Fitting a Minibinder to a Helical Enzyme Surface

How does a small protein grip a surface where greasy and charged side chains sit side by side? Covering hydrocarbon is generally favorable, but taking water away from a charge is costly unless a partner replaces it. That is the problem posed by a mostly helical site on N-(5'-phosphoribosyl)anthranilate isomerase from Desulfurella amilsii.

Here is our target: MKFCGMTNLEDVFYSLDLGVDFIGFVFYKKSPRFIKPQEVKNILKQLPKDTKSVGVFIEENENEIISIMDYCGLKYAQVYNDLNIQSTIRAYRIKDTLPDKVYDGLILLDSLTAQVGGSAQKFDWSILEDFCAIDRAFIAGGVSLDNIEAIAKHKPYGVDLVSSLESFPGKKDPVKMKNFIDKLRSTK

And here is the starting binder, 64 residues long: SRELREFFRMKLRVVIYVAEALRRAVEEGASPEQLEFLAEALERAHRAMVAALREVEREERRRR

A model of the two together, with the target as the first chain:
Amino acid sequence: MKFCGMTNLEDVFYSLDLGVDFIGFVFYKKSPRFIKPQEVKNILKQLPKDTKSVGVFIEENENEIISIMDYCGLKYAQVYNDLNIQSTIRAYRIKDTLPDKVYDGLILLDSLTAQVGGSAQKFDWSILEDFCAIDRAFIAGGVSLDNIEAIAKHKPYGVDLVSSLESFPGKKDPVKMKNFIDKLRSTK
Amino acid sequence: SRELREFFRMKLRVVIYVAEALRRAVEEGASPEQLEFLAEALERAHRAMVAALREVEREERRRR
Repeated sequence: MKFCGMTNLEDVFYSLDLGVDFIGFVFYKKSPRFIKPQEVKNILKQLPKDTKSVGVFIEENENEIISIMDYCGLKYAQVYNDLNIQSTIRAYRIKDTLPDKVYDGLILLDSLTAQVGGSAQKFDWSILEDFCAIDRAFIAGGVSLDNIEAIAKHKPYGVDLVSSLESFPGKKDPVKMKNFIDKLRSTK
Repeated sequence: SRELREFFRMKLRVVIYVAEALRRAVEEGASPEQLEFLAEALERAHRAMVAALREVEREERRRR
């Protein structure tokens, strides 16, 4: 499970206390969940060295990504383009079809939104039937308590949660985070 | 409720984690900037813990 859009140390500690596997930070300045690289560096100093930390990059070029990753000490770069970066989570924007050729490592299938600023509307998960890379894919976009059982049946590598965990953009709600963890653990 | 008390205990654990991080930073000779970062995180965590405790107290008063 990946909790993404983290903006402060206390929400990160709470997430790790709940047993989340991956923690995401957004470096796209237009996002309400944007966090400065210096803040992320300060947060990561307080965490176990084996914490699976993810930097999320939208429009940044390869050199910018490498610089931020090295400065912060991040483990993974989530990128939406084919870039030559070590330790990548390759994200694909999904509308109604899956990519024909997929990255060989960890991937993320993100719901494509027609509107800028993004509604958290899920894509049709029935297209995941027989998807050969499902066991190394995060599913993102529109995951909620009402539908998490439906996605869990496809047995993805994980789910990526952002807005459904929040009281408002950039601030996690601990009750929502616990409810998702408890629901996912009870789902078979 | 058991859920409200568990929520309070989780907030308390976060206060403890941040306080321990601050203690370690002091022992390691961290910069004033790093100490302020941790102190501000501790203040936010403490405020959230107190708010959670007040929810427990409000619920228990209603049940009397």

Every structure we discuss is predicted, and every effect on binding is computed from those structures, not measured. Each candidate makes substitutions in the best binder so far, which we call the reference.

We begin with leucine 38 to phenylalanine and arginine 44 to glutamine, in the binder's second helix. The leucine rests against target Gln46, and the arginine forms a salt bridge with target Glu10. The predicted direction for binding is downward. No reliable pose emerges; the lost charge or the bulkier ring could be responsible.

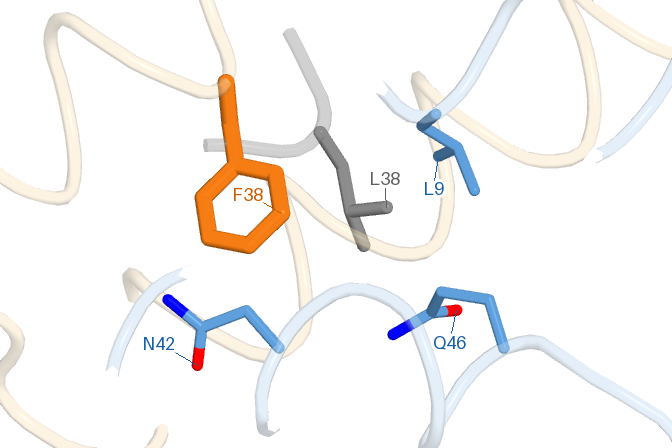
Leucine 38 to phenylalanine near target Leu9, Asn42 and Gln46, with the old side chain gray, the new one orange and target residues blue. Throughout, dashed lines are the polar contacts of just the one model drawn; a bond that most other predictions lack is treated as absent in the text.

Next comes tyrosine 17 to arginine, in the first helix. The tyrosine lies against target Phe13 and hydrogen-bonds to Asp17. According to the prediction, the binder becomes far better at holding the target. Arginine keeps both partners and forms a salt bridge with the aspartate, so it probably gains by adding charge while still covering the ring. This becomes the reference.

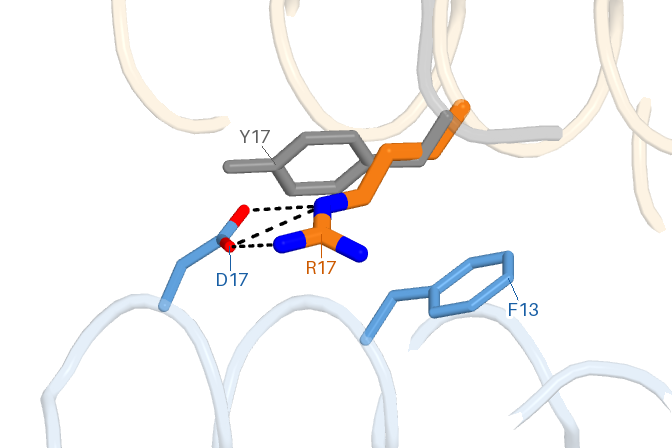
Tyrosine 17 to arginine, with target Phe13 and Asp17.

Now take alanine 45 to serine, where the second helix grazes target Glu10. Predicted affinity comes back about level. Serine also only brushes the glutamate, so its hydroxyl apparently adds little, and we keep alanine.

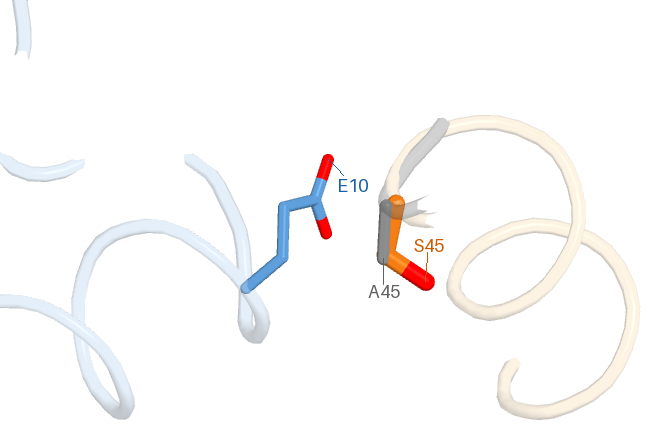
Alanine 45 to serine, beside target Glu10.

This candidate pairs phenylalanine 7 to tyrosine with valine 18 to alanine. These first-helix residues contact target Val175 and Phe13, respectively. Against the reference, the variant is predicted to bind more weakly. Tyrosine meets target Pro174 and Val175, but alanine scarcely reaches Phe13. Uncovering that ring may be the cost, though we cannot separate the substitutions.

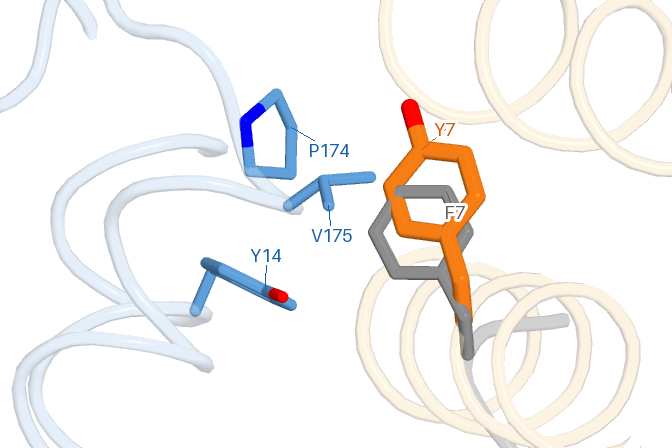
Phenylalanine 7 to tyrosine, with target Tyr14, Pro174 and Val175.

What about leucine 38 to threonine, at the contact with target Gln46? If we introduce it, we see looser predicted binding. Threonine only skims target Leu9 and Gln46, and is probably too short to fill the leucine's space.

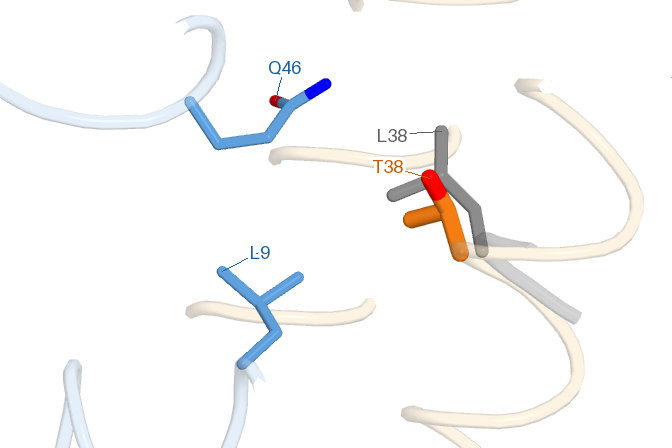
Leucine 38 to threonine, near target Leu9 and Gln46.

Next door, we have phenylalanine 37 to valine. The ring nestles against target Leu9, Asn42 and Ile43. The change badly hurts modelled binding. Valine loses those partners and just grazes target Glu39, while binder Met10 and Leu38 also lose contacts. The large side chain seems to anchor the interface.

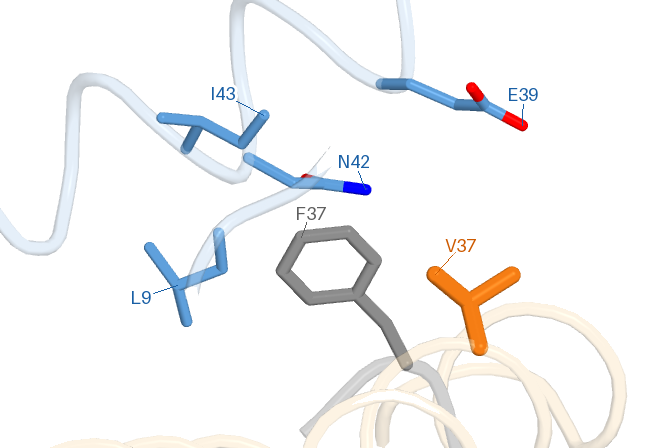
Phenylalanine 37 to valine, among target Leu9, Glu39, Asn42 and Ile43.

Consider valine 14 to lysine with leucine 38 to valine. Binder Val14 sits among target Glu10, Phe13 and Tyr14, and the leucine meets Gln46. Predicted binding heads sharply downward. With no trustworthy pose, we can only suspect that lysine crowds a snug site while valine underfills the other.

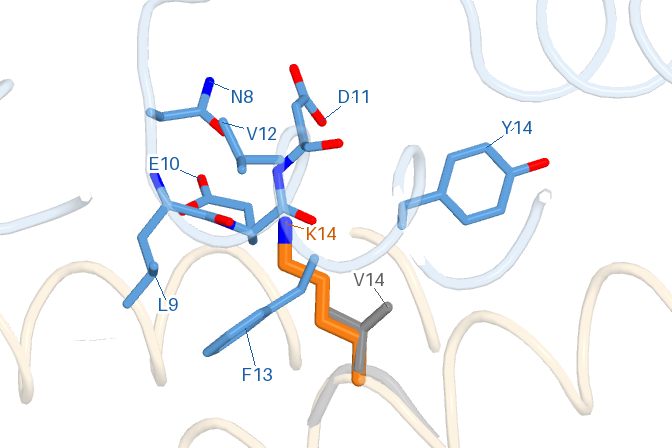
Valine 14 to lysine, laid onto the reference pose, near target Glu10, Phe13 and Tyr14.

Arginine 44 to histidine alters the residue that bridges to target Glu10. By the prediction, this makes the binder far worse at holding on. Histidine, shorter and mostly neutral, finds no lasting contact. Binder Lys11 pairs with the glutamate instead, apparently without making up for the arginine.

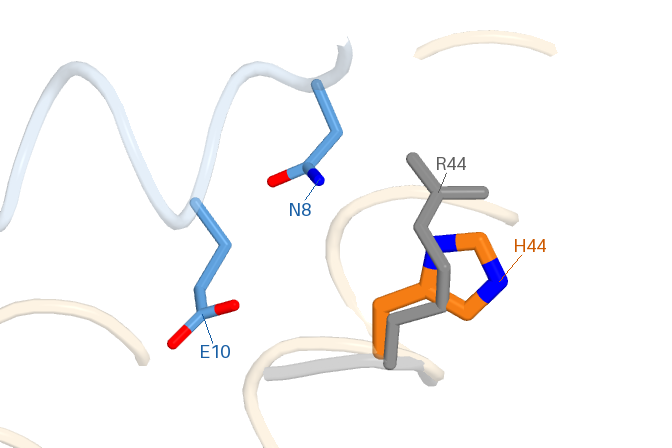
Arginine 44 to histidine, with target Asn8 and Glu10.

Now we combine glutamate 6 to aspartate, in the first helix, with alanine 45 to glycine. The originals lightly touch target Lys178 and Glu10, respectively. Computed affinity comes back lower. Aspartate has no stable partner, and glycine still brushes Glu10. Shorter reach or glycine's tendency to loosen helices might explain it.

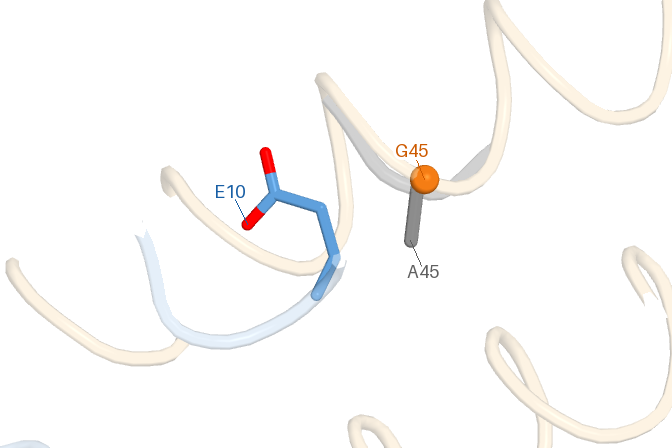
Alanine 45 to glycine, beside target Glu10.

Another candidate carries arginine 13 to glutamine and glutamate 33 to asparagine, one in each helix. The arginine leans on target Asp17, while the glutamate has no consistent partner. Variant and reference are expected to bind about equally, so the reference stays. Glutamine hardly reaches the aspartate and asparagine remains free, suggesting that neither original is essential here.

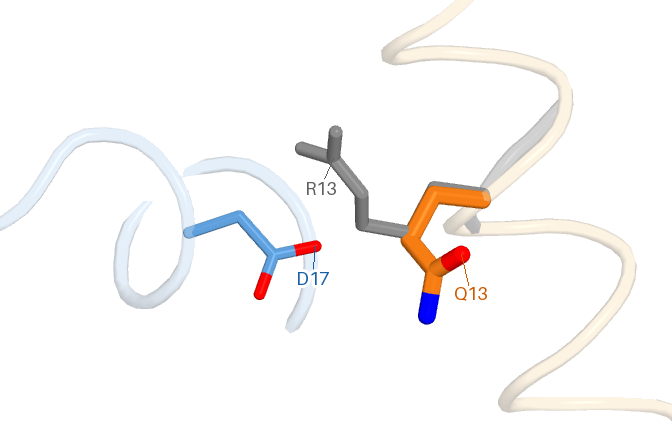
Arginine 13 to glutamine, beside target Asp17.

Take phenylalanine 7 to isoleucine, where the ring contacts target Val175. If we make this substitution, we see tighter predicted binding. Isoleucine touches both Val175 and Lys178 on the target, and binder Met10 gains contact with target Asp17. The compact, branched shape may seat the helix better. We carry it forward alongside binder Arg17.

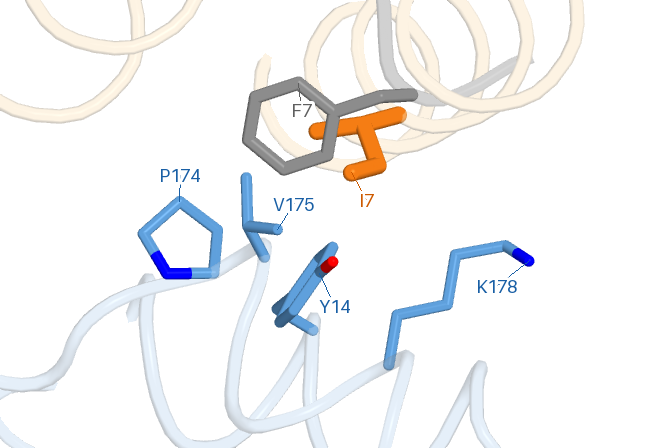
Phenylalanine 7 to isoleucine, with target Tyr14, Pro174, Val175 and Lys178.

Next is glutamate 6 to lysine with alanine 45 to phenylalanine. The glutamate now forms a salt bridge with target Lys178, and the alanine grazes Glu10. The pair severely hurts predicted binding. No dependable pose is found, leaving charge repulsion and crowding by the ring as possible causes.

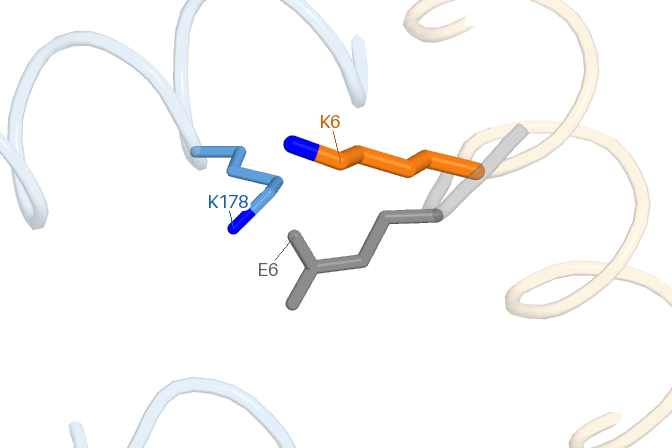
Glutamate 6 to lysine, with target Lys178.

Then we have isoleucine 7 to arginine and arginine 13 to lysine. The isoleucine lies against target Val175 and Lys178, while binder Arg13 skims target Asp17. The computed direction is steeply downward. Binder Arg7 keeps Val175 and bridges to target Asp173, and the lysine stays marginal, but binder Met10 trades target Tyr14 and Asp17 for Pro174 and Val175. A new salt bridge apparently cannot pay for disturbed packing.

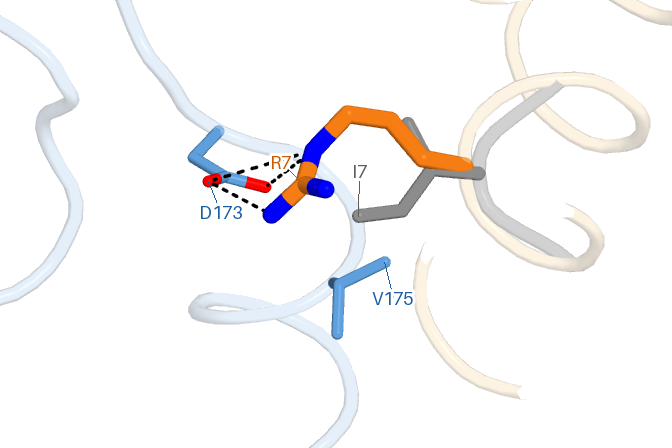
Isoleucine 7 to arginine, with the old binder laid onto the new pose, near target Asp173 and Val175.

Try isoleucine 7 to leucine, at that same contact, together with arginine 24 to alanine, where the first helix brushes target Gln46. The prediction makes this binder worse at holding the target. Leucine meets target Tyr14 instead of Val175 and Lys178, and alanine has no steady partner. Branching may matter, though either substitution could contribute.

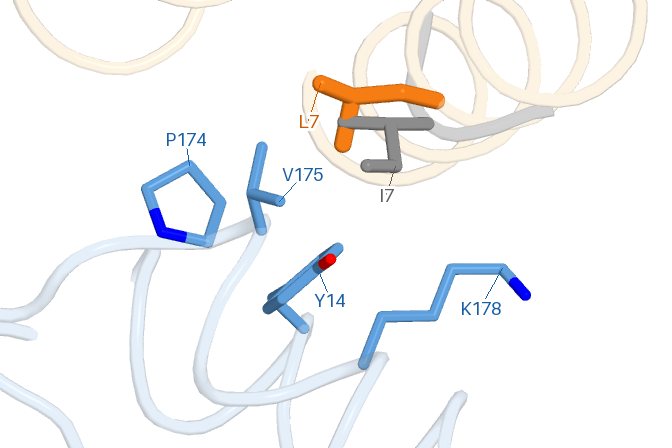
Isoleucine 7 to leucine, with target Tyr14, Pro174, Val175 and Lys178.

Now comes valine 14 to alanine with arginine 17 to proline. The valine contacts target Glu10, Phe13 and Tyr14; the arginine covers Phe13 and pairs with Asp17. Expected affinity comes back far lower. Alanine merely grazes Glu10, and proline keeps only Phe13. Lost packing, the missing salt bridge and proline's disruption of helices could all play a part.

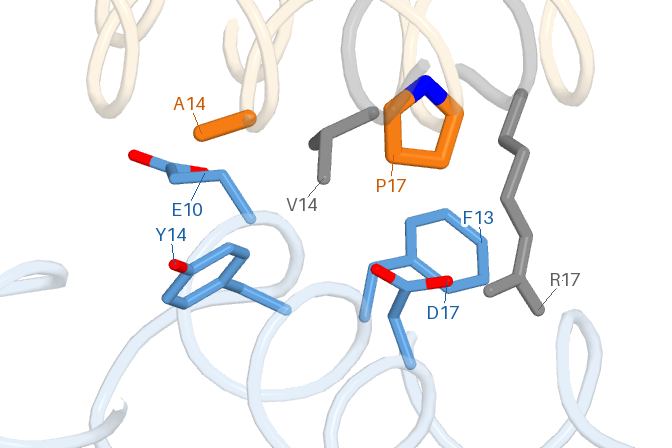
Valine 14 to alanine and arginine 17 to proline, with target Glu10, Phe13, Tyr14 and Asp17.

On the second helix, consider glutamine 34 to arginine and alanine 41 to threonine. The glutamine lightly touches target Asn42, Lys45 and Gln46, and the alanine sits against Leu9. Compared with the reference, the variant binds more weakly in the model. Arginine only brushes Gln46, threonine meets Leu9 and Glu10, and binder Met10 leaves target Tyr14 and Asp17. Extra bulk, or positive charge near target Lys45, may shift the binder.

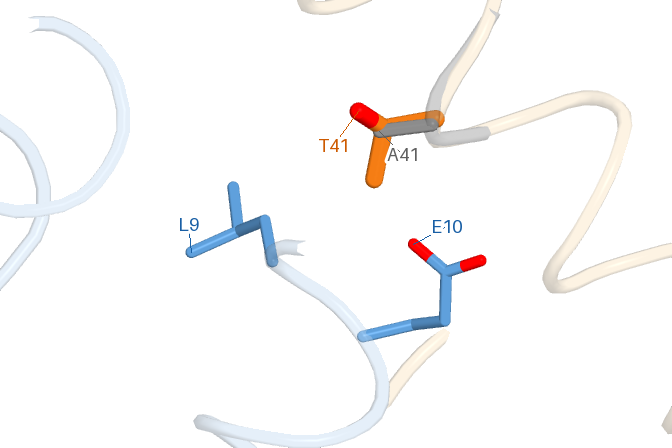
Alanine 41 to threonine, near target Leu9 and Glu10.

Leucine 38 to isoleucine moves a methyl group in the side chain facing target Gln46. If we introduce it, predicted binding loosens. That contact survives, but binder Ile7 loses target Lys178, and binder Met10 loses target Tyr14 and Asp17. Branching near the backbone may nudge the whole pose.

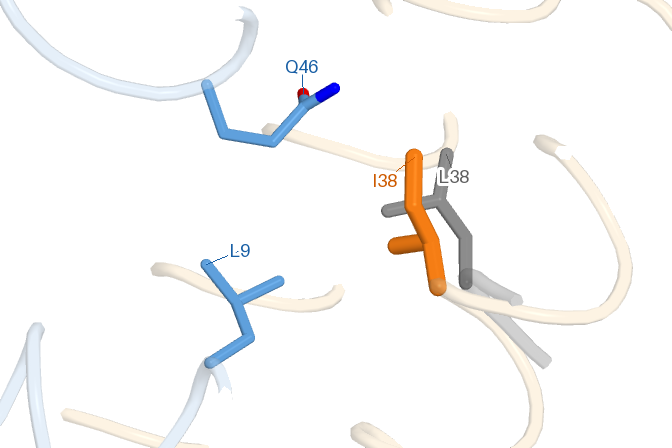
Leucine 38 to isoleucine, near target Leu9 and Gln46.

Here is lysine 11 to glutamate with glutamine 34 to glutamate. The lysine, in the first helix, rests on target Tyr14 and Pro174, and the glutamine skims Asn42, Lys45 and Gln46. The change helps predicted binding, and we keep both substitutions. Binder Glu11 retains the lysine's partners, binder Glu34 forms a salt bridge with target Lys45, and binder Glu33 gains a hydrogen bond to target Asn42. The new charge pair is a plausible reason, but neither substitution is tested alone.

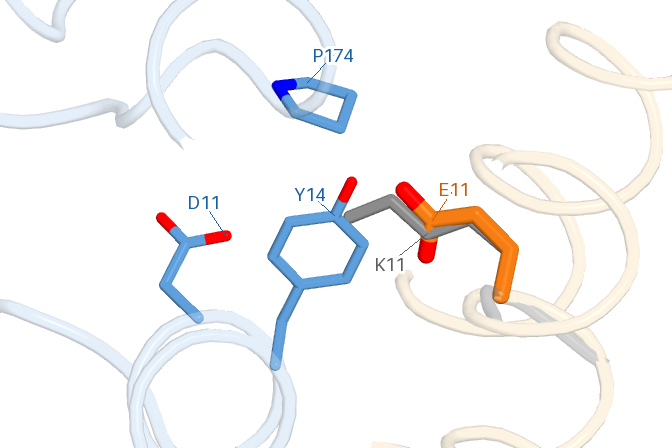
Lysine 11 to glutamate, with target Asp11, Tyr14 and Pro174.

That candidate is the best overall. Carrying Ile7, Glu11, Arg17 and Glu34, it has a confidently modelled interface and is predicted to bind far better than the start.

Its sequence is: SRELREIFRMELRVVIRVAEALRRAVEEGASPEELEFLAEALERAHRAMVAALREVEREERRRR

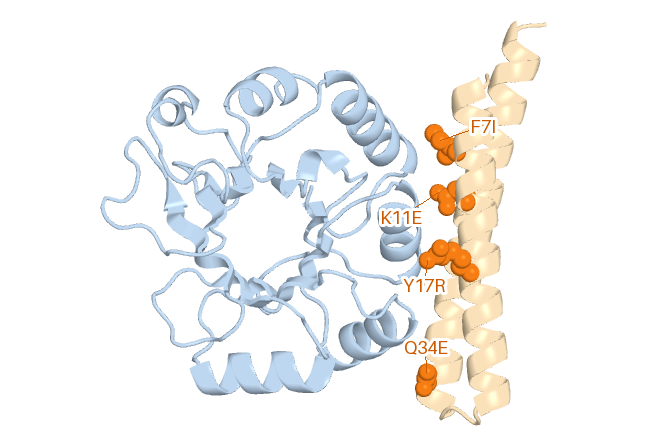
The final complex, with the target pale blue, the binder pale orange and side chains that differ from the start as orange spheres.

So what does this target want? The predictions favor closely fitted hydrophobic side chains. On the binder's first helix, that means Ile7 against target Val175 and Lys178, Met10 against target Tyr14 and Leu18, and Val14 and Val18 over target Phe13. On the second, it means the large Phe37 against target Leu9 and Ile43, Leu38 against target Gln46, and probably a small residue at position 41.

Around that packing, they favor long side chains of complementary charge, above all binder Arg17 for target Asp17 and binder Arg44 for target Glu10. Glutamates at binder positions 6 and 34 suit target Lys178 and Lys45, though that evidence comes from paired substitutions. The predictions argue against shrinking binder Phe37, reshaping Leu38 or giving up Arg44 and, less directly, against positive charge at positions 7 and 14 or proline and glycine within the helices.